Side-chain changes in a minibinder designed against a Pectinidae L-dopachrome isomerase

The starting design is an 86-residue minibinder that lays two helices and their connecting loop against strands of L-dopachrome isomerase from Pectinidae (scallops). All structures and binding outcomes described here come from computation, and none was measured experimentally.

Target sequence: MTITKLAIVVRTNVPKSAIQKDFLGQLSSYLAKKYKTETQHVVLEIHGDIMMIRGGQTTPMLNMNIYHNCDMITQATKHDDAGTIAKFVNESVSIPVDRVLVLFFDTRKCT

Starting binder sequence: SRFERKLALLQQLLQEAKDQLAAAGNEEAAQAFKSEAQQLYEIFAAAGEEDSDDEIASFFNILSFSDEQLKDFVEDFAEQVLDQFQ

A model of the two together, with the target as the first chain:
């Protein structure tokens, strides 16, 4: 009976102007559907134009932190989930999947 | 204060995890961890501020973590970062 809630923070060096307003709604809806919740239970922040470097390269990259109470996100599923979400990001904003970092933080561990 | 002690413990645990990643020779993972750790620390620190309307911060109360739970949280964080830099 616990309602799944997601809080997502996205940081990217992609220019804010290249991040369409549709992406905010599309990502929110995608994650809500993936984790069987509703967009009213999803908080999403996207920060573009961030100065970022990885492996000595400033080519397009994106970090996504997912704070959740979701039973579907487990030690066994995190790796594949990160990959699937990275593919969604690639299709949406053209960032190579190997430059998308997705991290999961289960907030229930503090109860 | 209890808040300041827990925040200091978080900072210590984050630094130790970063050092362990660097010692294992995975400097790219260590740098990615450092960047994300700074953001996480800022979220927990902001959760103690009265005038925060940040909904992300509302997900966190560092005082709800036991010391062992906080350690486990940081270890899982570091493991995820390492896994994605393989």

Helix 3 of the binder runs along the target strand spanning Leu101 to Phe105, covering its side chains with Phe73, Phe77 and Val81 and hydrogen bonding to its backbone through Gln80 and Gln84. Helix 2 brings Glu36 to the target's Asn63 and Asn65. The intervening binder loop rests Ile56, Phe59 and Phe60 around target Tyr67, and Phe65 on target Cys110. Each variant is made from the running best, initially this design, and compared with it. All changes are in the binder.

F59K replaces a loop phenylalanine that lies against the target's Lys5, Ala7, Tyr67 and Thr107. Predicted binding is essentially unchanged, and the change is not kept. The lysine still reaches Ala7 and Thr107, perhaps through its methylene groups, which suggests that an aromatic ring is dispensable here.

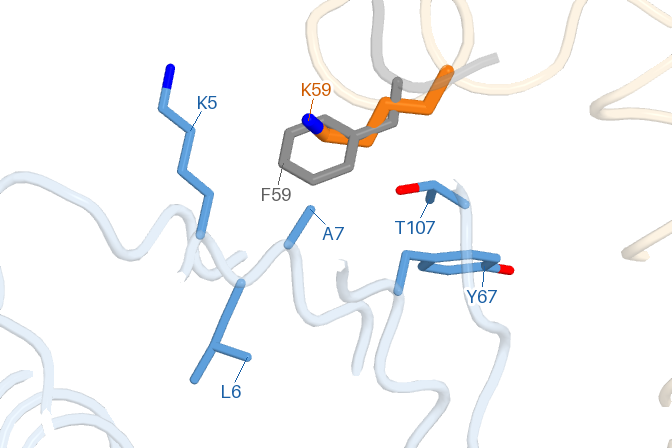
F59K near target Lys5, Ala7, Tyr67 and Thr107, with the old side chain in gray, the new one in orange and target residues in blue. The close-ups each come from a single predicted structure, whose polar contacts are dashed; a bond that most other predictions lack is treated as absent in the text.

Q80R alters a helix 3 glutamine that contacts target Lys78, Leu103 and Phe104 and hydrogen bonds to the Phe104 backbone. The change is computed to be unfavorable, and Gln80 stays. No reliable binding arrangement emerges for the variant. Arginine may be unable to reproduce the amide's backbone bond, and it would bring positive charge close to Lys78.

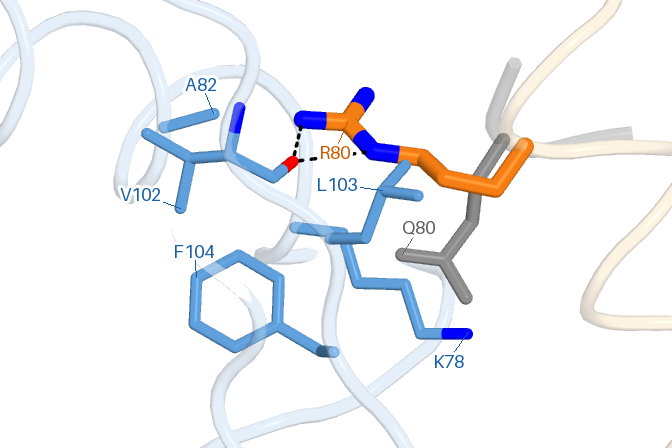
Q80R with target Lys78, Leu103 and Phe104.

In I56Y, the original loop isoleucine sits on a patch formed by target Ala7, Val9, Val43 and Tyr67. The variant scores about level with the running best and is set aside. Tyrosine retains only the Ala7 contact, while binder Glu55 gains a salt bridge to target Lys5. That new pairing may offset the lost nonpolar packing.

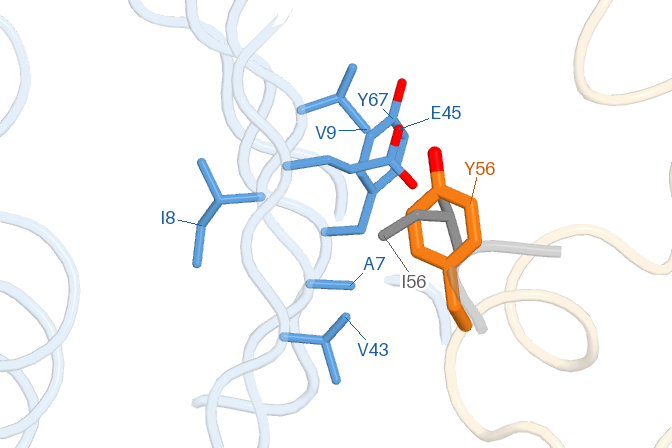
I56Y with target Ala7, Val9, Val43 and Tyr67.

F73M exchanges the helix 3 ring that rests on target Phe105 for a flexible thioether chain. The effect is computed to be neutral, so Phe73 remains. Methionine only grazes Phe105, but binder Leu40 now meets that ring, amid other small shifts in contacts. A neighbor can apparently help cover this hydrophobic surface.

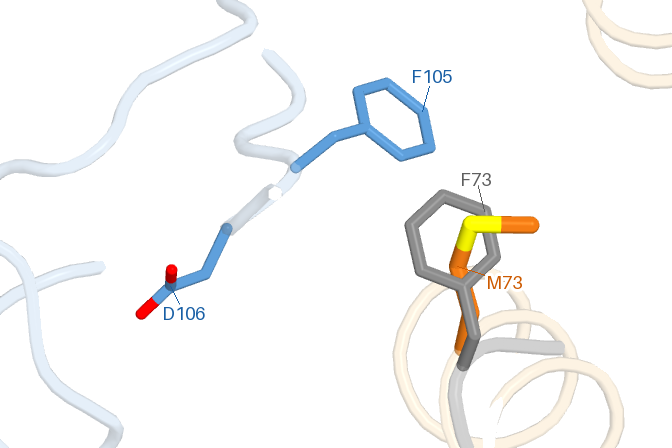
F73M beside target Phe105 and Asp106.

F77L changes the phenylalanine one helical turn further on, which covers target Leu103 and Phe105. Predicted binding is again about the same, and the variant is not adopted. Leucine keeps both partners, and binder Leu40 also reaches Phe105. The site seems to need hydrocarbon surface more than aromaticity.

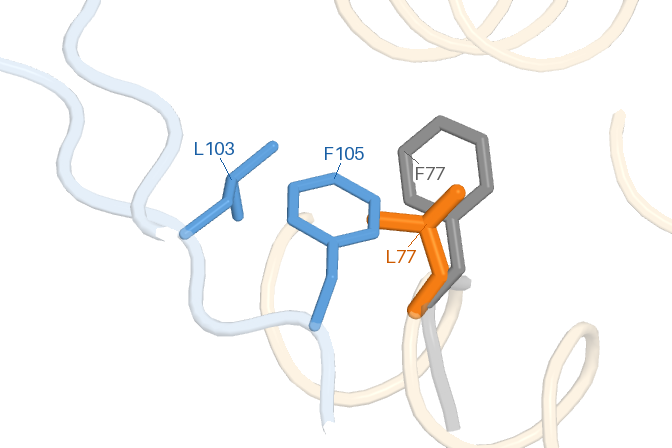
F77L against target Leu103 and Phe105.

F60Y/F77Y/Q80Y/Q84Y introduces tyrosine at four positions. Loop Phe60 touches target Tyr67 and Thr107, Phe77 covers Leu103 and Phe105, and the helix 3 glutamines bond to the target backbone at Phe104 and Val102. The variant scores far below the running best and is discarded. Its placement on the target is uncertain. Exchanging both amides for bulky rings is a plausible cause, as is adding hydroxyls at packed positions, but the effects cannot be separated.

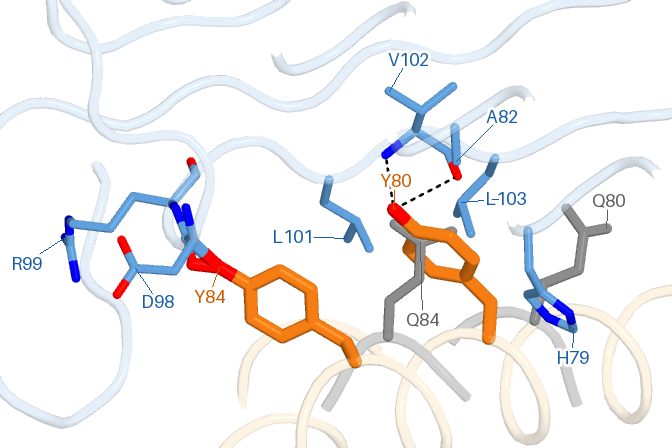
Q80Y and Q84Y near target His79, Leu101, Val102 and Leu103.

F65I substitutes a branched aliphatic residue for the loop phenylalanine on target Cys110. In silico it performs much like the running best, which is retained. Isoleucine touches target Lys109 as well as Cys110, and binder Phe44, Phe60 and Phe73 also come into contact with the cysteine. This local repacking may make up for the smaller side chain.

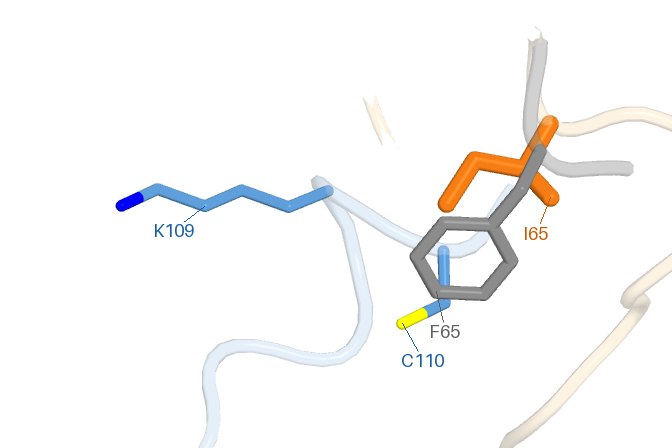
F65I beside target Lys109 and Cys110.

E55K reverses the charge of a loop glutamate that only brushes target Val43. Predicted binding is unchanged, and Glu55 is kept. The lysine finds no persistent partner on the target, as might be expected at a peripheral position.

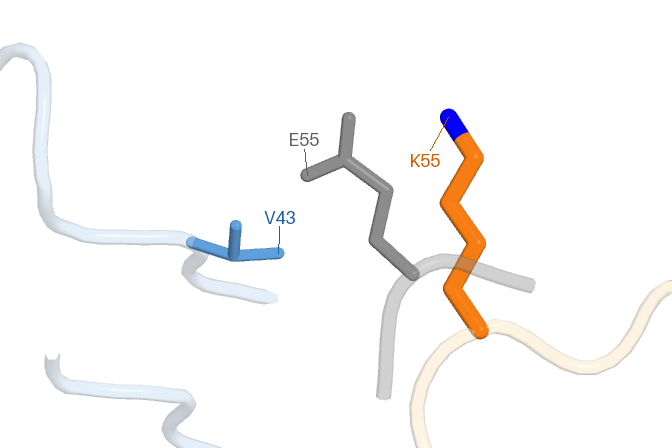
E55K near target Val43.

F85L shrinks a residue near the end of helix 3 that leans on target Arg54. The change is computed to be favorable, and this variant becomes the running best. Leucine preserves the Arg54 contact, and binder Leu40 gains one with target Phe105. The smaller residue may let the helices settle more closely, although the same Leu40 contact appeared in neutral variants and does not by itself explain the gain.

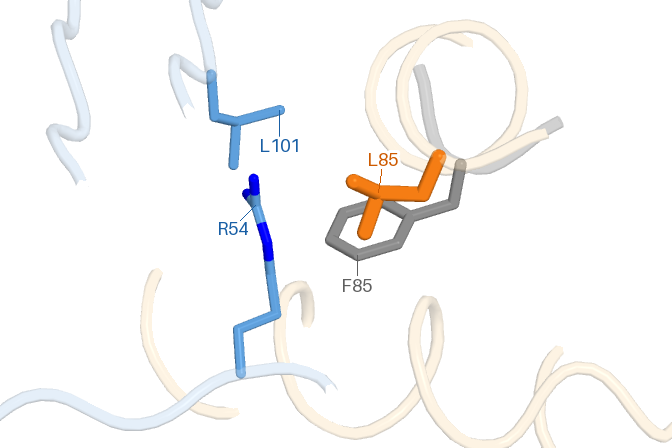
F85L with target Arg54 and Leu101.

E36A truncates a helix 2 glutamate that, in the running best, forms a salt bridge with target Arg11, hydrogen bonds to Asn63 and Asn65, and touches Leu103. Predicted binding is reduced, and the change is rejected. Alanine scarcely reaches the target. Binder Ser35 picks up a hydrogen bond to Asn63 and nearby packing shifts, but this apparently cannot replace a carboxylate that serves both a positive charge and neighboring amide donors.

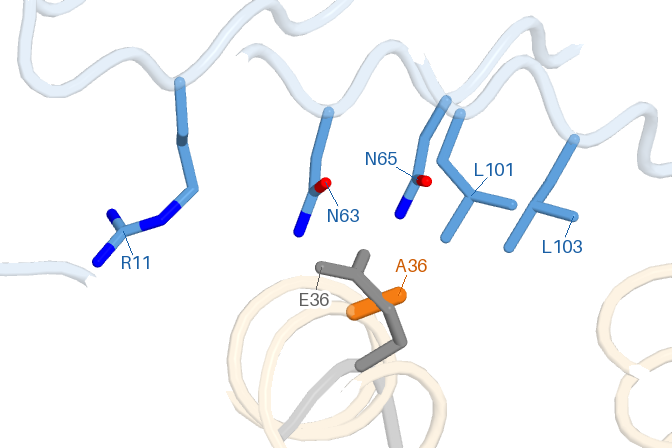
E36A with target Arg11, Asn63, Asn65 and Leu103.

E36N/E55K/F59Y/V81S alters the same glutamate along with Glu55, now against target Val43, Phe59, on target Lys5, Ala7 and Thr107, and helix 3 Val81, on target Leu103. The combination is predicted to destabilize the complex greatly and is dropped. The binder cannot be placed with confidence. Since E55K was neutral earlier, the likelier causes include losing the charge at position 36 and setting a polar serine against Leu103, though neither is isolated.

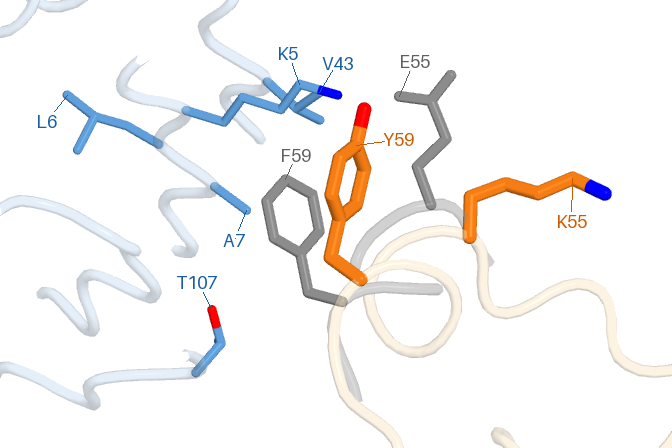
F59Y and E55K, overlaid on the earlier design's pose, with target Lys5, Ala7, Val43 and Thr107.

E36L/L40A/Q80M replaces Glu36 at the target's arginine and asparagine cluster, helix 2 Leu40 on target Phe105, and Gln80 at the target's Phe104 backbone. The variant underperforms by a wide margin in silico and is not carried forward. No dependable pose is obtained. Leucine and methionine cannot supply the original side-chain hydrogen bonds, and alanine offers less cover for Phe105, so any of these changes could contribute.

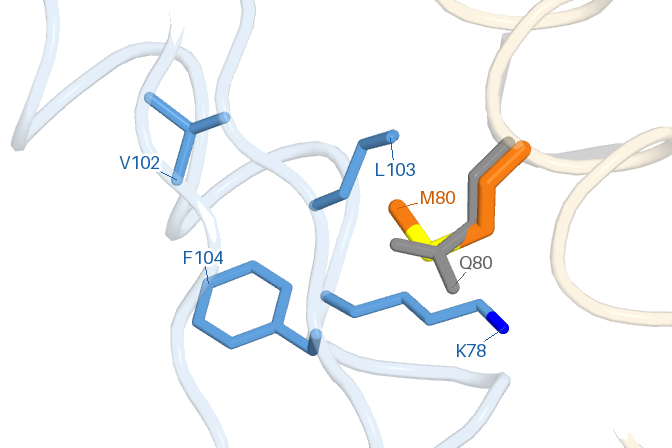
Q80M with target Lys78, Leu103 and Phe104.

F59M/F65W/Q69D changes Phe59, which contacts target Lys5, Ala7 and Thr107, Phe65, now on target Lys109 and Cys110, and helix 3 Gln69, which hydrogen bonds to the Lys109 backbone. Predicted binding is greatly improved, and all three changes enter the running best. Met59 keeps Ala7 and Thr107, Trp65 spans Thr107, Lys109 and Cys110, and Asp69 lies against Lys109. Binder Asp54 is also no longer close to the like-charged target Glu45. The broad indole, an acid beside a lysine and the relieved repulsion could each help, so credit belongs to the set.

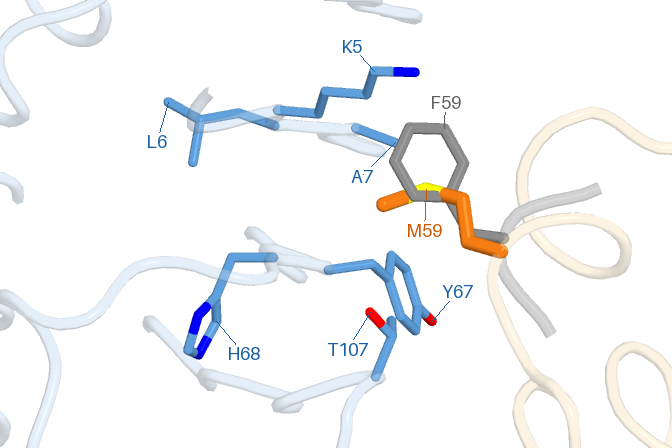
F59M with target Lys5, Ala7, Tyr67 and Thr107.

F77Y adds a hydroxyl to the helix 3 ring over target Leu103 and Phe105. The variant scores far below the running best, and Phe77 is retained. Tyrosine touches the same partners, but binder Leu40, Glu55 and Phe60 lose their contacts with target Phe105, Val43 and Thr107, respectively. Because leucine was tolerated here, the likely problem is extra length and polarity in a snug hydrophobic site. This change may also have contributed to the earlier four-tyrosine result.

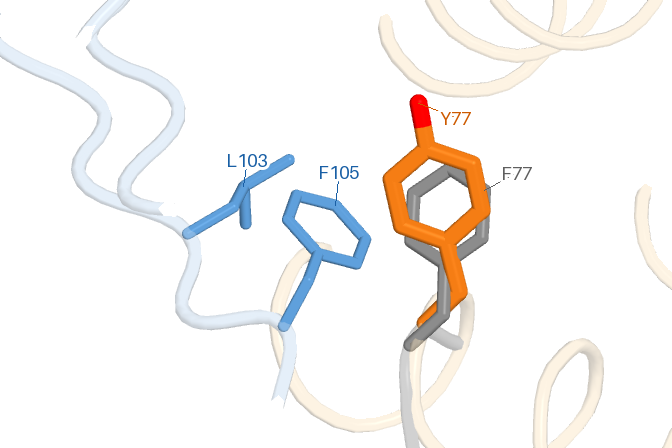
F77Y against target Leu103 and Phe105.

W65L replaces the loop tryptophan lying across target Thr107, Lys109 and Cys110. It is computed to be strongly unfavorable, so Trp65 stays. Leucine no longer reaches Thr107, and binder Asp69 loses its contact with Lys109, although binder Phe60 gains one with Cys110. Phenylalanine and isoleucine were earlier interchangeable here, so the advantage appears to come from tryptophan's greater reach rather than aromaticity alone. This supports a substantial role for Trp65 in the preceding gain.

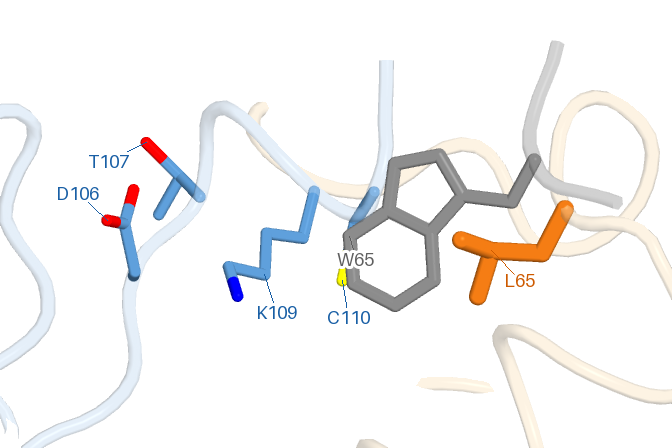
W65L with target Thr107, Lys109 and Cys110.

E28P/E36R/E55T/Q84K changes helix 2 Glu28, which touches target Gly55 and forms a salt bridge with Arg54, and Glu36, paired with target Arg11. It also changes Glu55, on target Val43, and Gln84, which contacts target Leu101 and bonds to the Val102 backbone. Predicted binding is sharply reduced, and the variant is discarded. Its binding mode is unresolved. Both salt bridges are forfeited, an arginine would face Arg11, and proline may disturb the helix, leaving several possible causes.

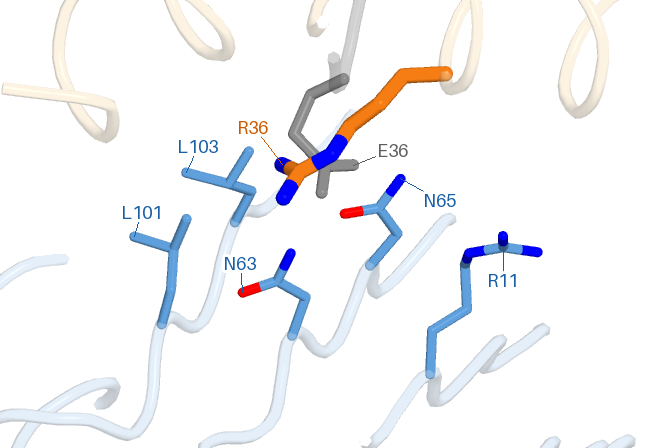
E36R with target Arg11, Asn63, Asn65 and Leu103.

Q39R lengthens a helix 2 residue that makes only marginal contact with target Arg11 in the running best. The change is predicted to stabilize the complex and is carried forward. Arg39 lies against Arg11 despite their like charges. Guanidinium groups can stack, and nearby binder Glu36 could temper the repulsion, but the contacts alone do not establish why the result is favorable.

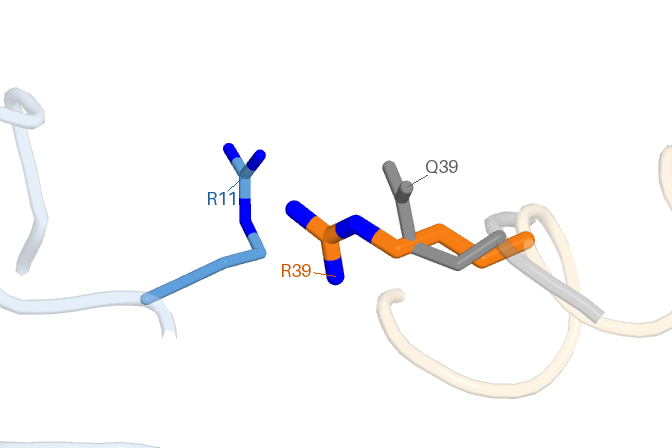
Q39R beside target Arg11.

I43V/E55P/I56P/E79D alters binder Ile43 in helix 2 and Ile56 in the loop, both on target Tyr67, together with Glu55 and helix 3 Glu79, which barely reach target Val43 and Gln75, respectively. The variant outperforms the running best in silico and replaces it. Binder Val43 and Pro56 keep the Tyr67 contact, Pro55 rests on the target's Val43, and Asp79 has no lasting partner. Binder Met59 adds target Lys5 and His68, and Glu36 packs against target Asn63. The adjacent prolines may hold the loop in a suitable shape, though their contribution is not isolated.

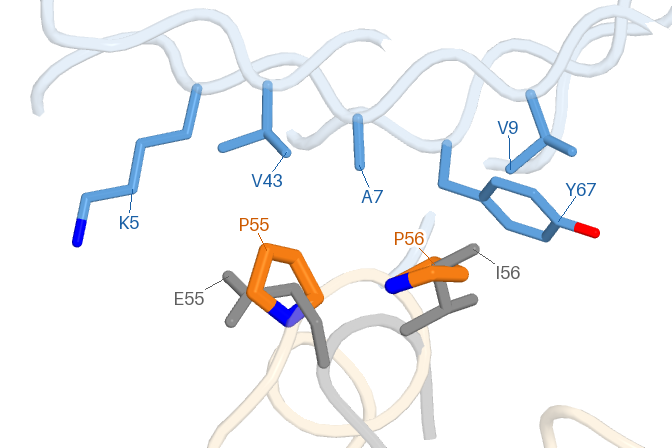
I56P and E55P with target Ala7, Val9, Val43 and Tyr67.

E28I/Q80L/Q84M puts hydrophobic residues in place of Glu28, paired with target Arg54, and the glutamines bonded to the target backbone at Phe104 and Val102. The combination is computed to be highly unfavorable and is not kept. It yields no trustworthy model of the complex. Added nonpolar surface probably cannot compensate for the missing salt bridge and backbone bonds, although their individual shares are unknown.

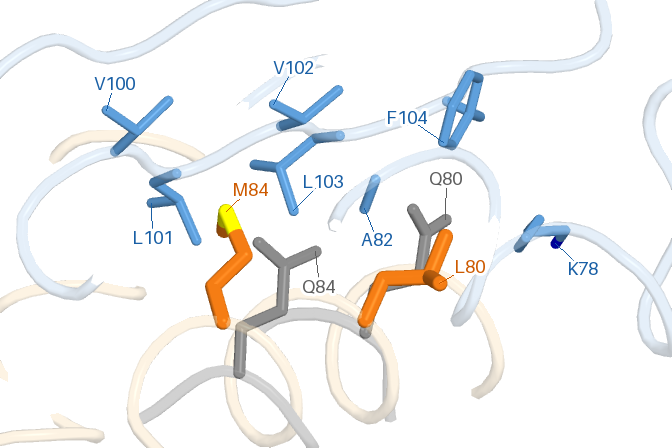
Q80L and Q84M, overlaid on the earlier design's pose, with target Lys78, Leu101, Val102, Leu103 and Phe104.

The best design overall carries Q39R/I43V/E55P/I56P/F59M/F65W/Q69D/E79D/F85L. It scores far above the starting design, and its interface is predicted with confidence. In this model, Trp65 lies along target Thr107, Arg108 and Lys109, and Asp69 touches target Cys110.

Final binder sequence: SRFERKLALLQQLLQEAKDQLAAAGNEEAAQAFKSEAQRLYEVFAAAGEEDSDDPPASMFNILSWSDEDLKDFVEDFADQVLDQLQ

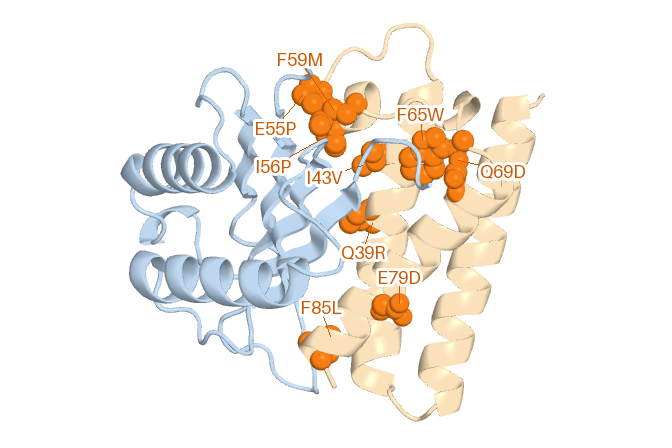
The final complex, with the target in pale blue, the binder in pale orange and side chains that differ from the start as orange spheres.

For this target, the predictions favor a hydrophobic center flanked by specific polar contacts. The target's Leu103 and Phe105 are covered by nonpolar binder residues at 40, 73, 77 and 81, with phenylalanine or leucine accepted at 77. The target loop from Thr107 to Cys110 favors the large tryptophan at binder position 65. Glutamate is preferred at 36, facing the target's Asn63, Asn65 and Arg11. The predictions also favor keeping Gln80 and Gln84 against the target strand's backbone and Glu28 beside target Arg54, although positions 28 and 84 were changed only in combinations.

Arginine at binder position 39 and leucine at 85 each improve predicted binding. Loop positions 55, 56 and 59 are more permissive, with the prolines and methionine favored as parts of larger sets. The predictions argue against tyrosine at 77, shrinking Trp65 to leucine, removing the carboxylate at 36, arginine at 80, and trading the binder's hydrogen-bonding side chains together for hydrophobic bulk.